Student: What is the target, and where is its site?

Tutor: It is a HicA family toxin from a type II toxin-antitoxin system of Lactobacillaceae. The site spans its N-terminal stretch and neighbouring helices. All structures and binding outcomes here come from computation, not experiment.

Student: The target sequence is: MIIVEVKAKKVIKLLRDNGFKEVSVNGDHHKFANAEGIVTVVPYSQKGDTIYPGTLNAILKQTGLKNK

Our first template, a nanobody numbered sequentially along its chain, is: EVQLVESGGGLVQAGDSLRLSCTASGRTSDILYMAWFRQAPGKEREFVSVILRIFGPTDYADSVRGRFSISADSAKNTVYLQMNSLKPEDTAVYYCAVQLIGDSDSDDVLSGKFHWGQGTQVTVSS

Here is the predicted structure of the unmutated complex.
Amino acid sequence: MIIVEVKAKKVIKLLRDNGFKEVSVNGDHHKFANAEGIVTVVPYSQKGDTIYPGTLNAILKQTGLKNK
Amino acid sequence: EVQLVESGGGLVQAGDSLRLSCTASGRTSDILYMAWFRQAPGKEREFVSVILRIFGPTDYADSVRGRFSISADSAKNTVYLQMNSLKPEDTAVYYCAVQLIGDSDSDDVLSGKFHWGQGTQVTVSS
Repeated sequence: MIIVEVKAKKVIKLLRDNGFKEVSVNGDHHKFANAEGIVTVVPYSQKGDTIYPGTLNAILKQTGLKNK
Repeated sequence: EVQLVESGGGLVQAGDSLRLSCTASGRTSDILYMAWFRQAPGKEREFVSVILRIFGPTDYADSVRGRFSISADSAKNTVYLQMNSLKPEDTAVYYCAVQLIGDSDSDDVLSGKFHWGQGTQVTVSS
């Protein structure tokens, strides 16, 4: 089984570099939004936590950062 | 809607190096993973290497780790496989593959859908 993993801090940086800001936190659910009202949730307790491929796919789909 | 064209295959001698290229076209903004697989005659297609395009992390099959290196040129929508210290057992058709955003909801990248190139032959003689 091959899992190519990325740390939450890298996903957060991608979001911030693309105009997203953290707008609320509920448990480990960190909600980010941009000026257009697009939202996504990054699940982490610490920024060194791993974002697994399924979650990463959902975030990219929700934000459209790879769909142009 | 994504098309993949591999190049760089050929006949080399054991110990030689070879660099494969694969250029993607079409829905290239949707590409999440770029990968190489290979298939030797009479064997099943096997994973060789993968790169997570946007962030850069890579992984390799144990049989090639330390000898092969995957890299990407995102501006050209191109992935490379640098193959060093080639052995006769590396002889295979090498396939470029991509996985798009939305092609999988699993944490196992290999279980997701891949879009495949036509393959390029690599033959390593003793």

The first step puts threonine in place of its Ile54, glycine in place of Leu100 and threonine in place of Gly102. Ile54 rests on the target's Leu14, while Leu100 grazes its Asn57 and Gly102's backbone hydrogen-bonds there. What happens to affinity?

Tutor: Predicted affinity falls sharply, and no reliable pose emerges. Lost hydrophobic bulk or glycine flexibility could be responsible.

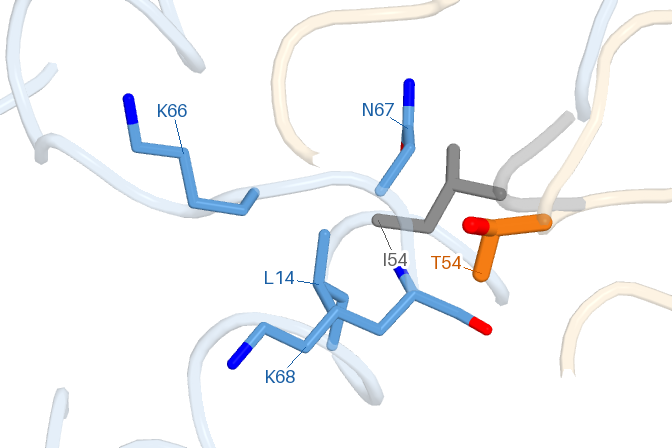
Threonine in place of Ile54 near the target's Leu14, with old side chains gray, new ones orange and target residues blue. Dashes in these pictures mark polar contacts in a single prediction; some don't hold up in repeat predictions, and the text doesn't count them.

Student: In CDR3, Asp107 touches the target's Tyr52 and Pro53 and hydrogen-bonds to Gly54's backbone; Leu110 meets its Ile2. Do tyrosine in place of Asp107 and tryptophan in place of Leu110 undermine the template?

Tutor: Yes, severely, by prediction. No credible complex forms, perhaps because the rings crowd this edge.

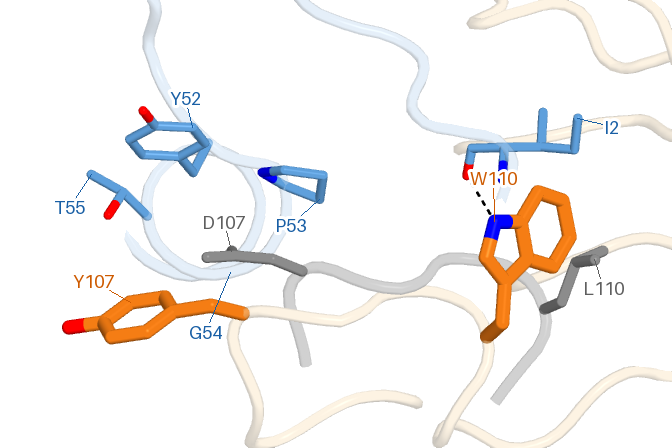
Tyrosine at 107 and tryptophan at 110 beside the target's Ile2, Tyr52 and Pro53.

Student: Next come aspartate in place of Ser29, glutamate in place of Ile101 and threonine in place of Ser106. Ser29 touches the target's Lys66, Ile101 its Leu60, Lys61 and Lys66, and Ser106 skims its Pro53 and Gly54. Bad news?

Tutor: Yes, modelled binding suffers greatly, and the pose is uncertain. Nearby lysines may make acids look attractive, but their stems and Leu60 probably suit hydrophobic packing.

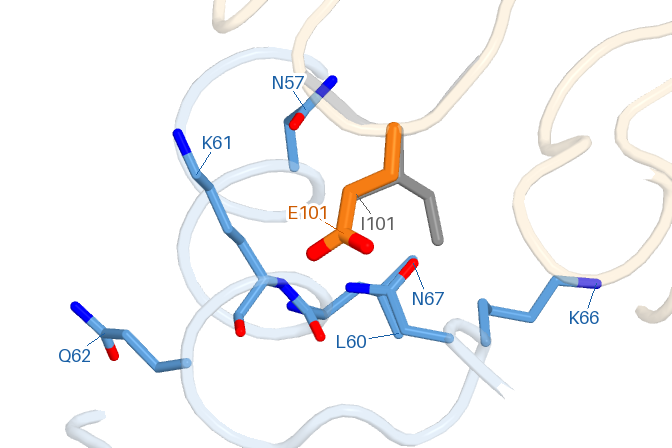
Glutamate at 101, overlaid on the template's pose, near the target's Leu60, Lys61 and Lys66.

Student: Would glycine in place of Asp30 and proline in place of Phe55 disrupt binding? Asp30 brushes the target's Lys66 and Asn67; Phe55, in CDR2, nestles among its Val6, Lys10, Val11, Leu14 and Leu56.

Tutor: Yes, the predicted disruption is large, leaving no dependable pose. Proline likely cannot fill that hydrophobic pocket and may bend the loop.

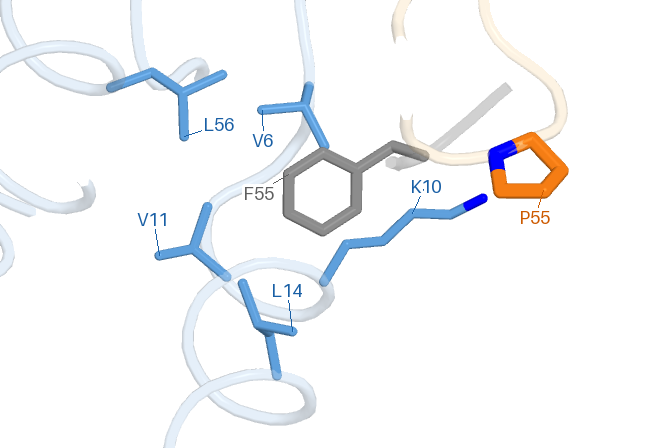
Proline at 55, overlaid on the template's pose, facing the target's Val6, Leu14 and Leu56.

Student: Asp108 touches the target's Met1, while Val109 pairs backbones with its Ile2 and contacts Pro53. With arginine in place of Asp108 and leucine in place of Val109, is affinity lost?

Tutor: Yes, computed affinity drops. Arg108 finds no steady partner. Leu109 touches the target's Ile2, Val4 and Pro53 but loses the backbone bond, which may hold this loop in register.

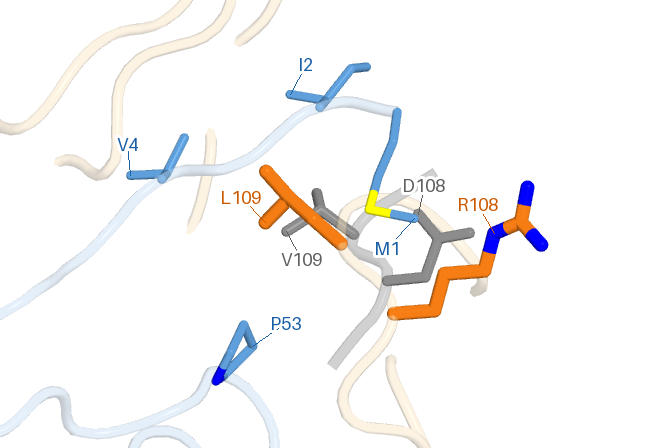
Arginine at 108 and leucine at 109 beside the target's Met1, Ile2, Val4 and Pro53.

Student: What do glutamate in place of Tyr33, which lies on the target's Val4, and leucine in place of Asp107, the partner of its Gly54, do to affinity?

Tutor: They greatly reduce it in the prediction, with no trustworthy pose. Plausibly, charge suits valine poorly, and leucine's side chain cannot hydrogen-bond.

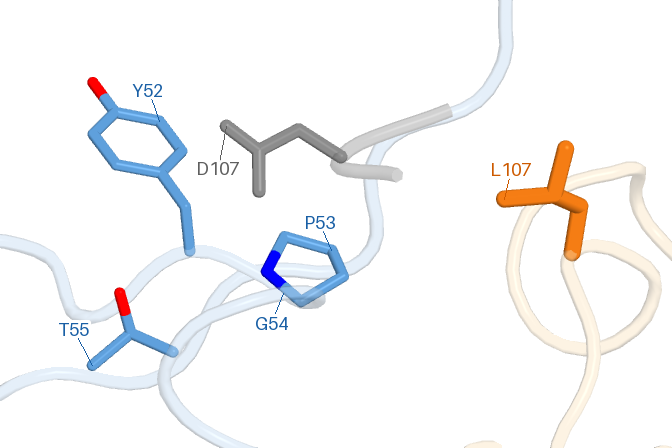
Leucine at 107, overlaid on the template's pose, near the target's Tyr52 and Gly54.

Student: Do threonine in place of Ile101 and glutamate in place of Gly102 undermine the hold on the target's Leu60, Lys61, Lys66 and Asn57?

Tutor: Yes, predicted binding weakens. Thr101 keeps the lysines and bonds to Asn57 through its backbone, but leaves Leu60. Glu102 loses its own Asn57 bond and only grazes Lys61. Uncovering Leu60 may be part of the cost.

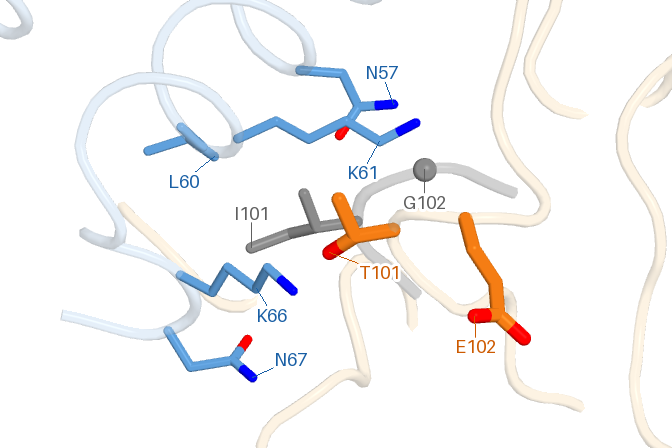
Threonine at 101 and glutamate at 102 near the target's Asn57, Leu60 and Lys61.

Student: This step pairs threonine in place of Ile31, which has no steady contact, with leucine in place of Asp107, by the target's Tyr52, Pro53 and Gly54. Is that bad news?

Tutor: Yes, modelled binding suffers. Thr31 gains a hydrogen bond to the target's Asn67, but Leu107 keeps only Tyr52. The new bond apparently cannot repay those losses.

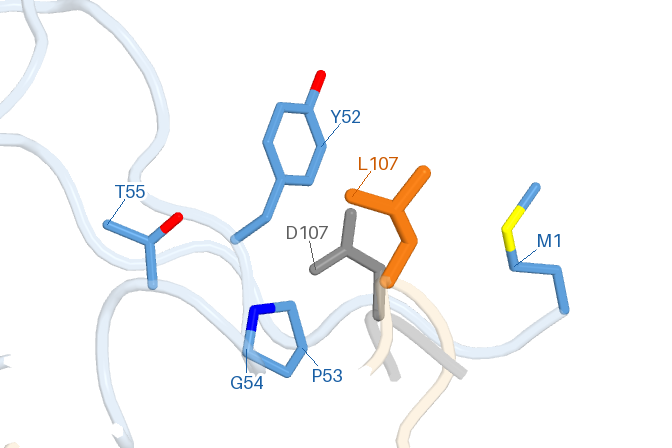
Leucine at 107 beside the target's Tyr52, Pro53 and Gly54.

Student: Leu32 covers the target's Leu60, and Pro57 its Val4. Would alanine in place of Leu32 and phenylalanine in place of Pro57 disrupt binding?

Tutor: Yes, binding is expected to weaken. Phe57 spreads over the target's Val4, Glu5, Val6 and Lys10, but Ala32 no longer reaches Leu60. That loss may outweigh the ring's gains.

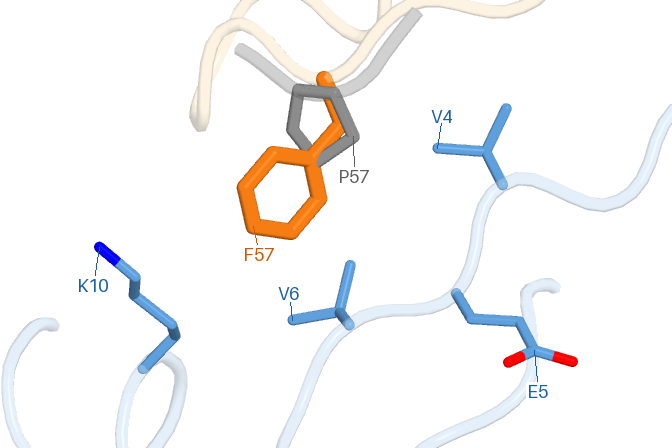
Phenylalanine at 57 along the target's Val4, Glu5, Val6 and Lys10.

Student: Take glutamine in place of Asp30, isoleucine in place of Tyr33 and tryptophan in place of Phe55. The originals respectively skim the target's Lys66 and Asn67, touch its Val4 and fill its Leu14 pocket. Is affinity lost?

Tutor: Yes, by prediction. Trp55 keeps the pocket contacts and Gln30 still brushes Lys66, but Ile33 loses Val4, and the binder's Ile54 leaves Leu14. Isoleucine may be too short, or tryptophan may displace its neighbour.

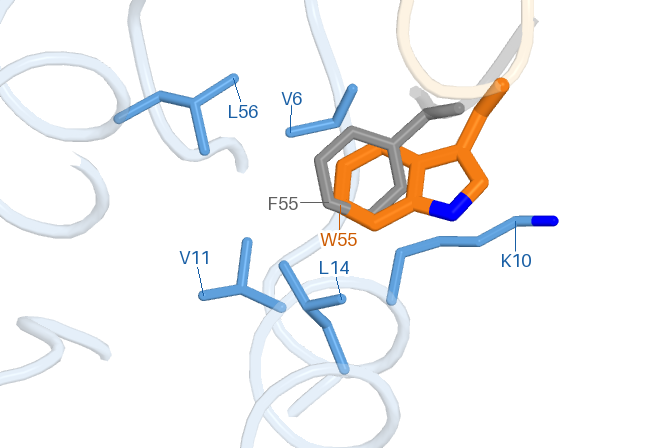
Tryptophan at 55 among the target's Val6, Lys10, Val11, Leu14 and Leu56.

Student: What about tyrosine in place of Pro57, phenylalanine in place of Leu100 and asparagine in place of Asp107? The originals sit at the target's Val4, Asn57 and Tyr52 to Gly54, respectively.

Tutor: Predicted affinity rises, and this becomes the template. Tyr57 covers the target's Val4, Glu5 and Val6, Phe100 only skims Asn57, and Asn107 preserves aspartate's packing and Gly54 bond. Broader coverage with that bond intact may explain it, though no swap earns individual credit.

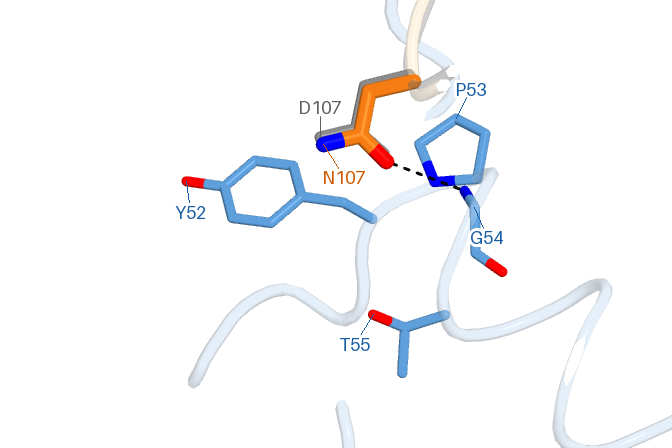
Asparagine at 107 beside the target's Tyr52, Pro53 and Gly54.

Student: Does arginine in place of Asp59, a CDR2 residue touching the target's Ile2, undermine the new template?

Tutor: No, predicted binding improves, and the swap is kept. Arg59 still touches Ile2 and adds a hydrogen bond to the target's Ile3 backbone. Its long side chain, a good donor, likely suits that exposed backbone.

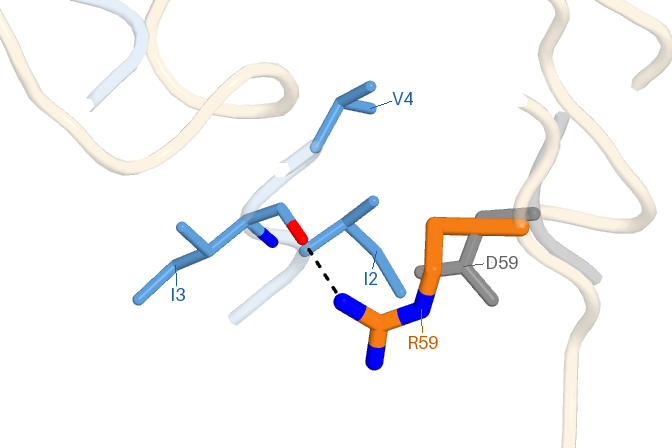
Arginine at 59 next to the target's Ile2, Ile3 and Val4.

Student: Is methionine in place of Asn107 bad news, given asparagine's contacts with the target's Tyr52, Pro53 and Gly54?

Tutor: Yes, computed binding suffers. Met107 touches the target's Ile3 and Tyr52 but gives up Pro53 and the Gly54 bond, and the binder's Val109 also leaves Pro53. This lone swap suggests that a compact polar group fits best.

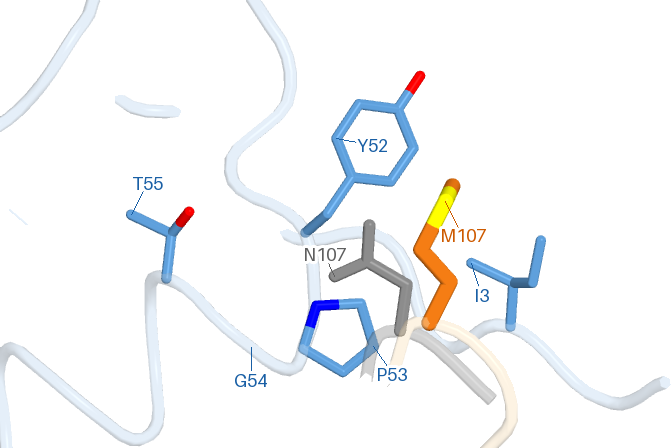
Methionine at 107 near the target's Ile3, Tyr52 and Gly54.

Student: Now come histidine in place of Phe55, aspartate in place of Asn107 and tyrosine in place of Asp108. Phe55 fills the pocket, Asn107 bonds to the target's Gly54, and Asp108 touches its Met1 and bonds to Ile2's backbone. Would these disrupt binding?

Tutor: Yes, heavily in the model, which finds no convincing pose. Aspartate made the contacts at 107 earlier, so suspicion falls more on polar histidine in the pocket or bulky Tyr108.

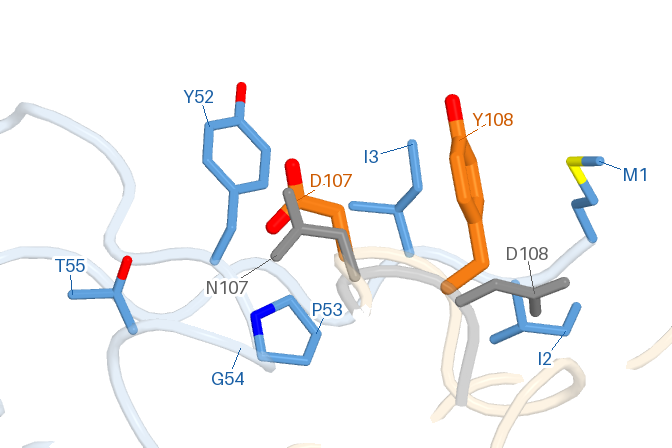
Aspartate at 107 and tyrosine at 108 near the target's Met1, Ile2 and Gly54.

Student: Asp30 now touches the target's Lys66, Leu52 its Val4 and Leu56, and Asp108 its Met1 and Ile2. With tyrosine in place of Asp30, methionine in place of Leu52 and leucine in place of Asp108, is affinity lost?

Tutor: Yes, the predicted loss is large and the pose unresolved. Leucine lacks aspartate's hydrogen-bonding group, but the contacts cannot single out a cause.

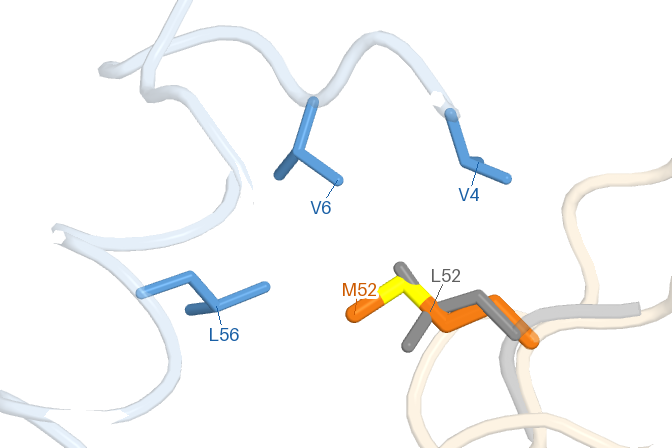
Methionine at 52 near the target's Val4, Val6 and Leu56.

Student: What do methionine in place of Phe55, leucine in place of Phe100 and valine in place of Asn107 do? The originals fill the pocket, graze the target's Asn57 and bond to its Gly54.

Tutor: They cut predicted affinity steeply. Met55 reaches only the target's Val6 and Lys10, Leu100 has no steady contact, and Val107 touches Ile3 and Tyr52 without the Gly54 bond. The binder's Leu32 and Ile101 also leave Leu60, suggesting widespread loosening.

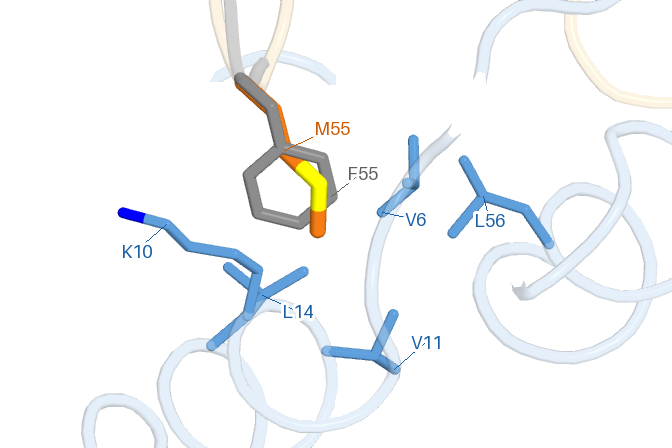
Methionine at 55 by the target's Val6, Lys10, Leu14 and Leu56.

Student: In CDR3, Ser104's backbone bonds to the target's Asn57, and Lys113 has no steady contact. Do threonine in place of Ser104 and phenylalanine in place of Lys113 undermine the template?

Tutor: No, they build on its predicted binding, and both carry forward. Thr104 keeps the bond, Phe113 stays off the target, and the binder's Val109 gains the target's Val4. The contacts explain little; the loop may be better supported.

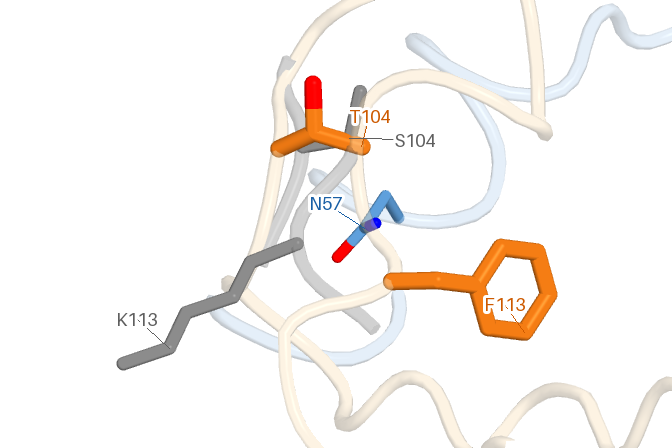
Threonine at 104 and phenylalanine at 113, with the target's Asn57.

Student: In CDR1, Ser29 now pairs backbones with the target's Asn67, and Tyr33 rests on its Val4. Are threonine in place of Ser29 and asparagine in place of Tyr33 bad news?

Tutor: Yes, modelled binding suffers badly. Thr29 keeps the backbone bond, but Asn33 loses Val4 and the binder's Leu32 slips off Leu60. Losing tyrosine's ring is the likelier cause.

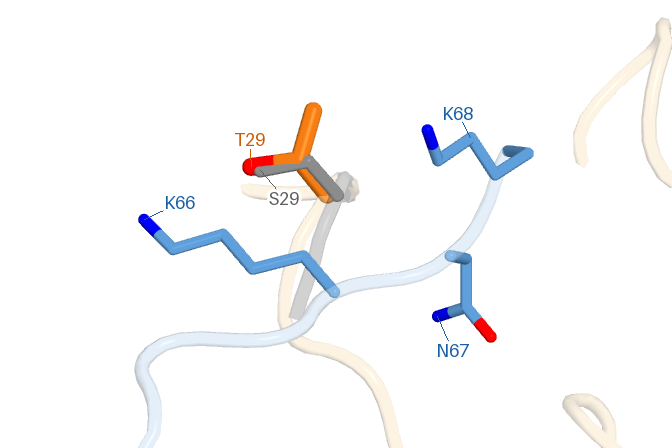
Threonine at 29 beside the target's Lys66, Asn67 and Lys68.

Student: Which design is best overall?

Tutor: The template carrying Tyr57, Arg59, Phe100, Thr104, Asn107 and Phe113. It has a confidently modelled interface and is predicted to bind far better than the start: EVQLVESGGGLVQAGDSLRLSCTASGRTSDILYMAWFRQAPGKEREFVSVILRIFGYTRYADSVRGRFSISADSAKNTVYLQMNSLKPEDTAVYYCAVQFIGDTDSNDVLSGFFHWGQGTQVTVSS

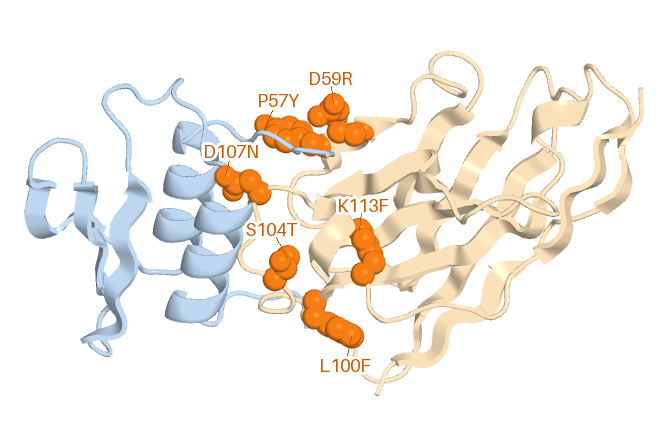
The final complex, target pale blue and binder pale orange, with side chains changed from the start as orange spheres.

Student: So what does this target want from a binder?

Tutor: The predictions favor hydrophobic cover secured by backbone-directed hydrogen bonds. The binder's Phe55 fills the pocket around the target's Leu14 and Leu56, flanked by Leu52 and Ile54. Aromatics at binder positions 33 and 57 cover the target's Val4, while the binder's Leu32 and Ile101 cover Leu60.

For bonding, they favor the binder's Arg59 reaching the target's Ile3, Asp108 and Val109 holding its Ile2, and a small polar residue at 107 meeting its Gly54. The backbones of the binder's Gly102 and Thr104 engage the target's Asn57.

They argue against hydrophobic side chains at 107, polar ones at 101, shrinking Leu32, and replacing Tyr33, Phe55 or Asp108. Most of those warnings come from combined swaps; only the gain from Arg59 and the loss from Met107 are isolated.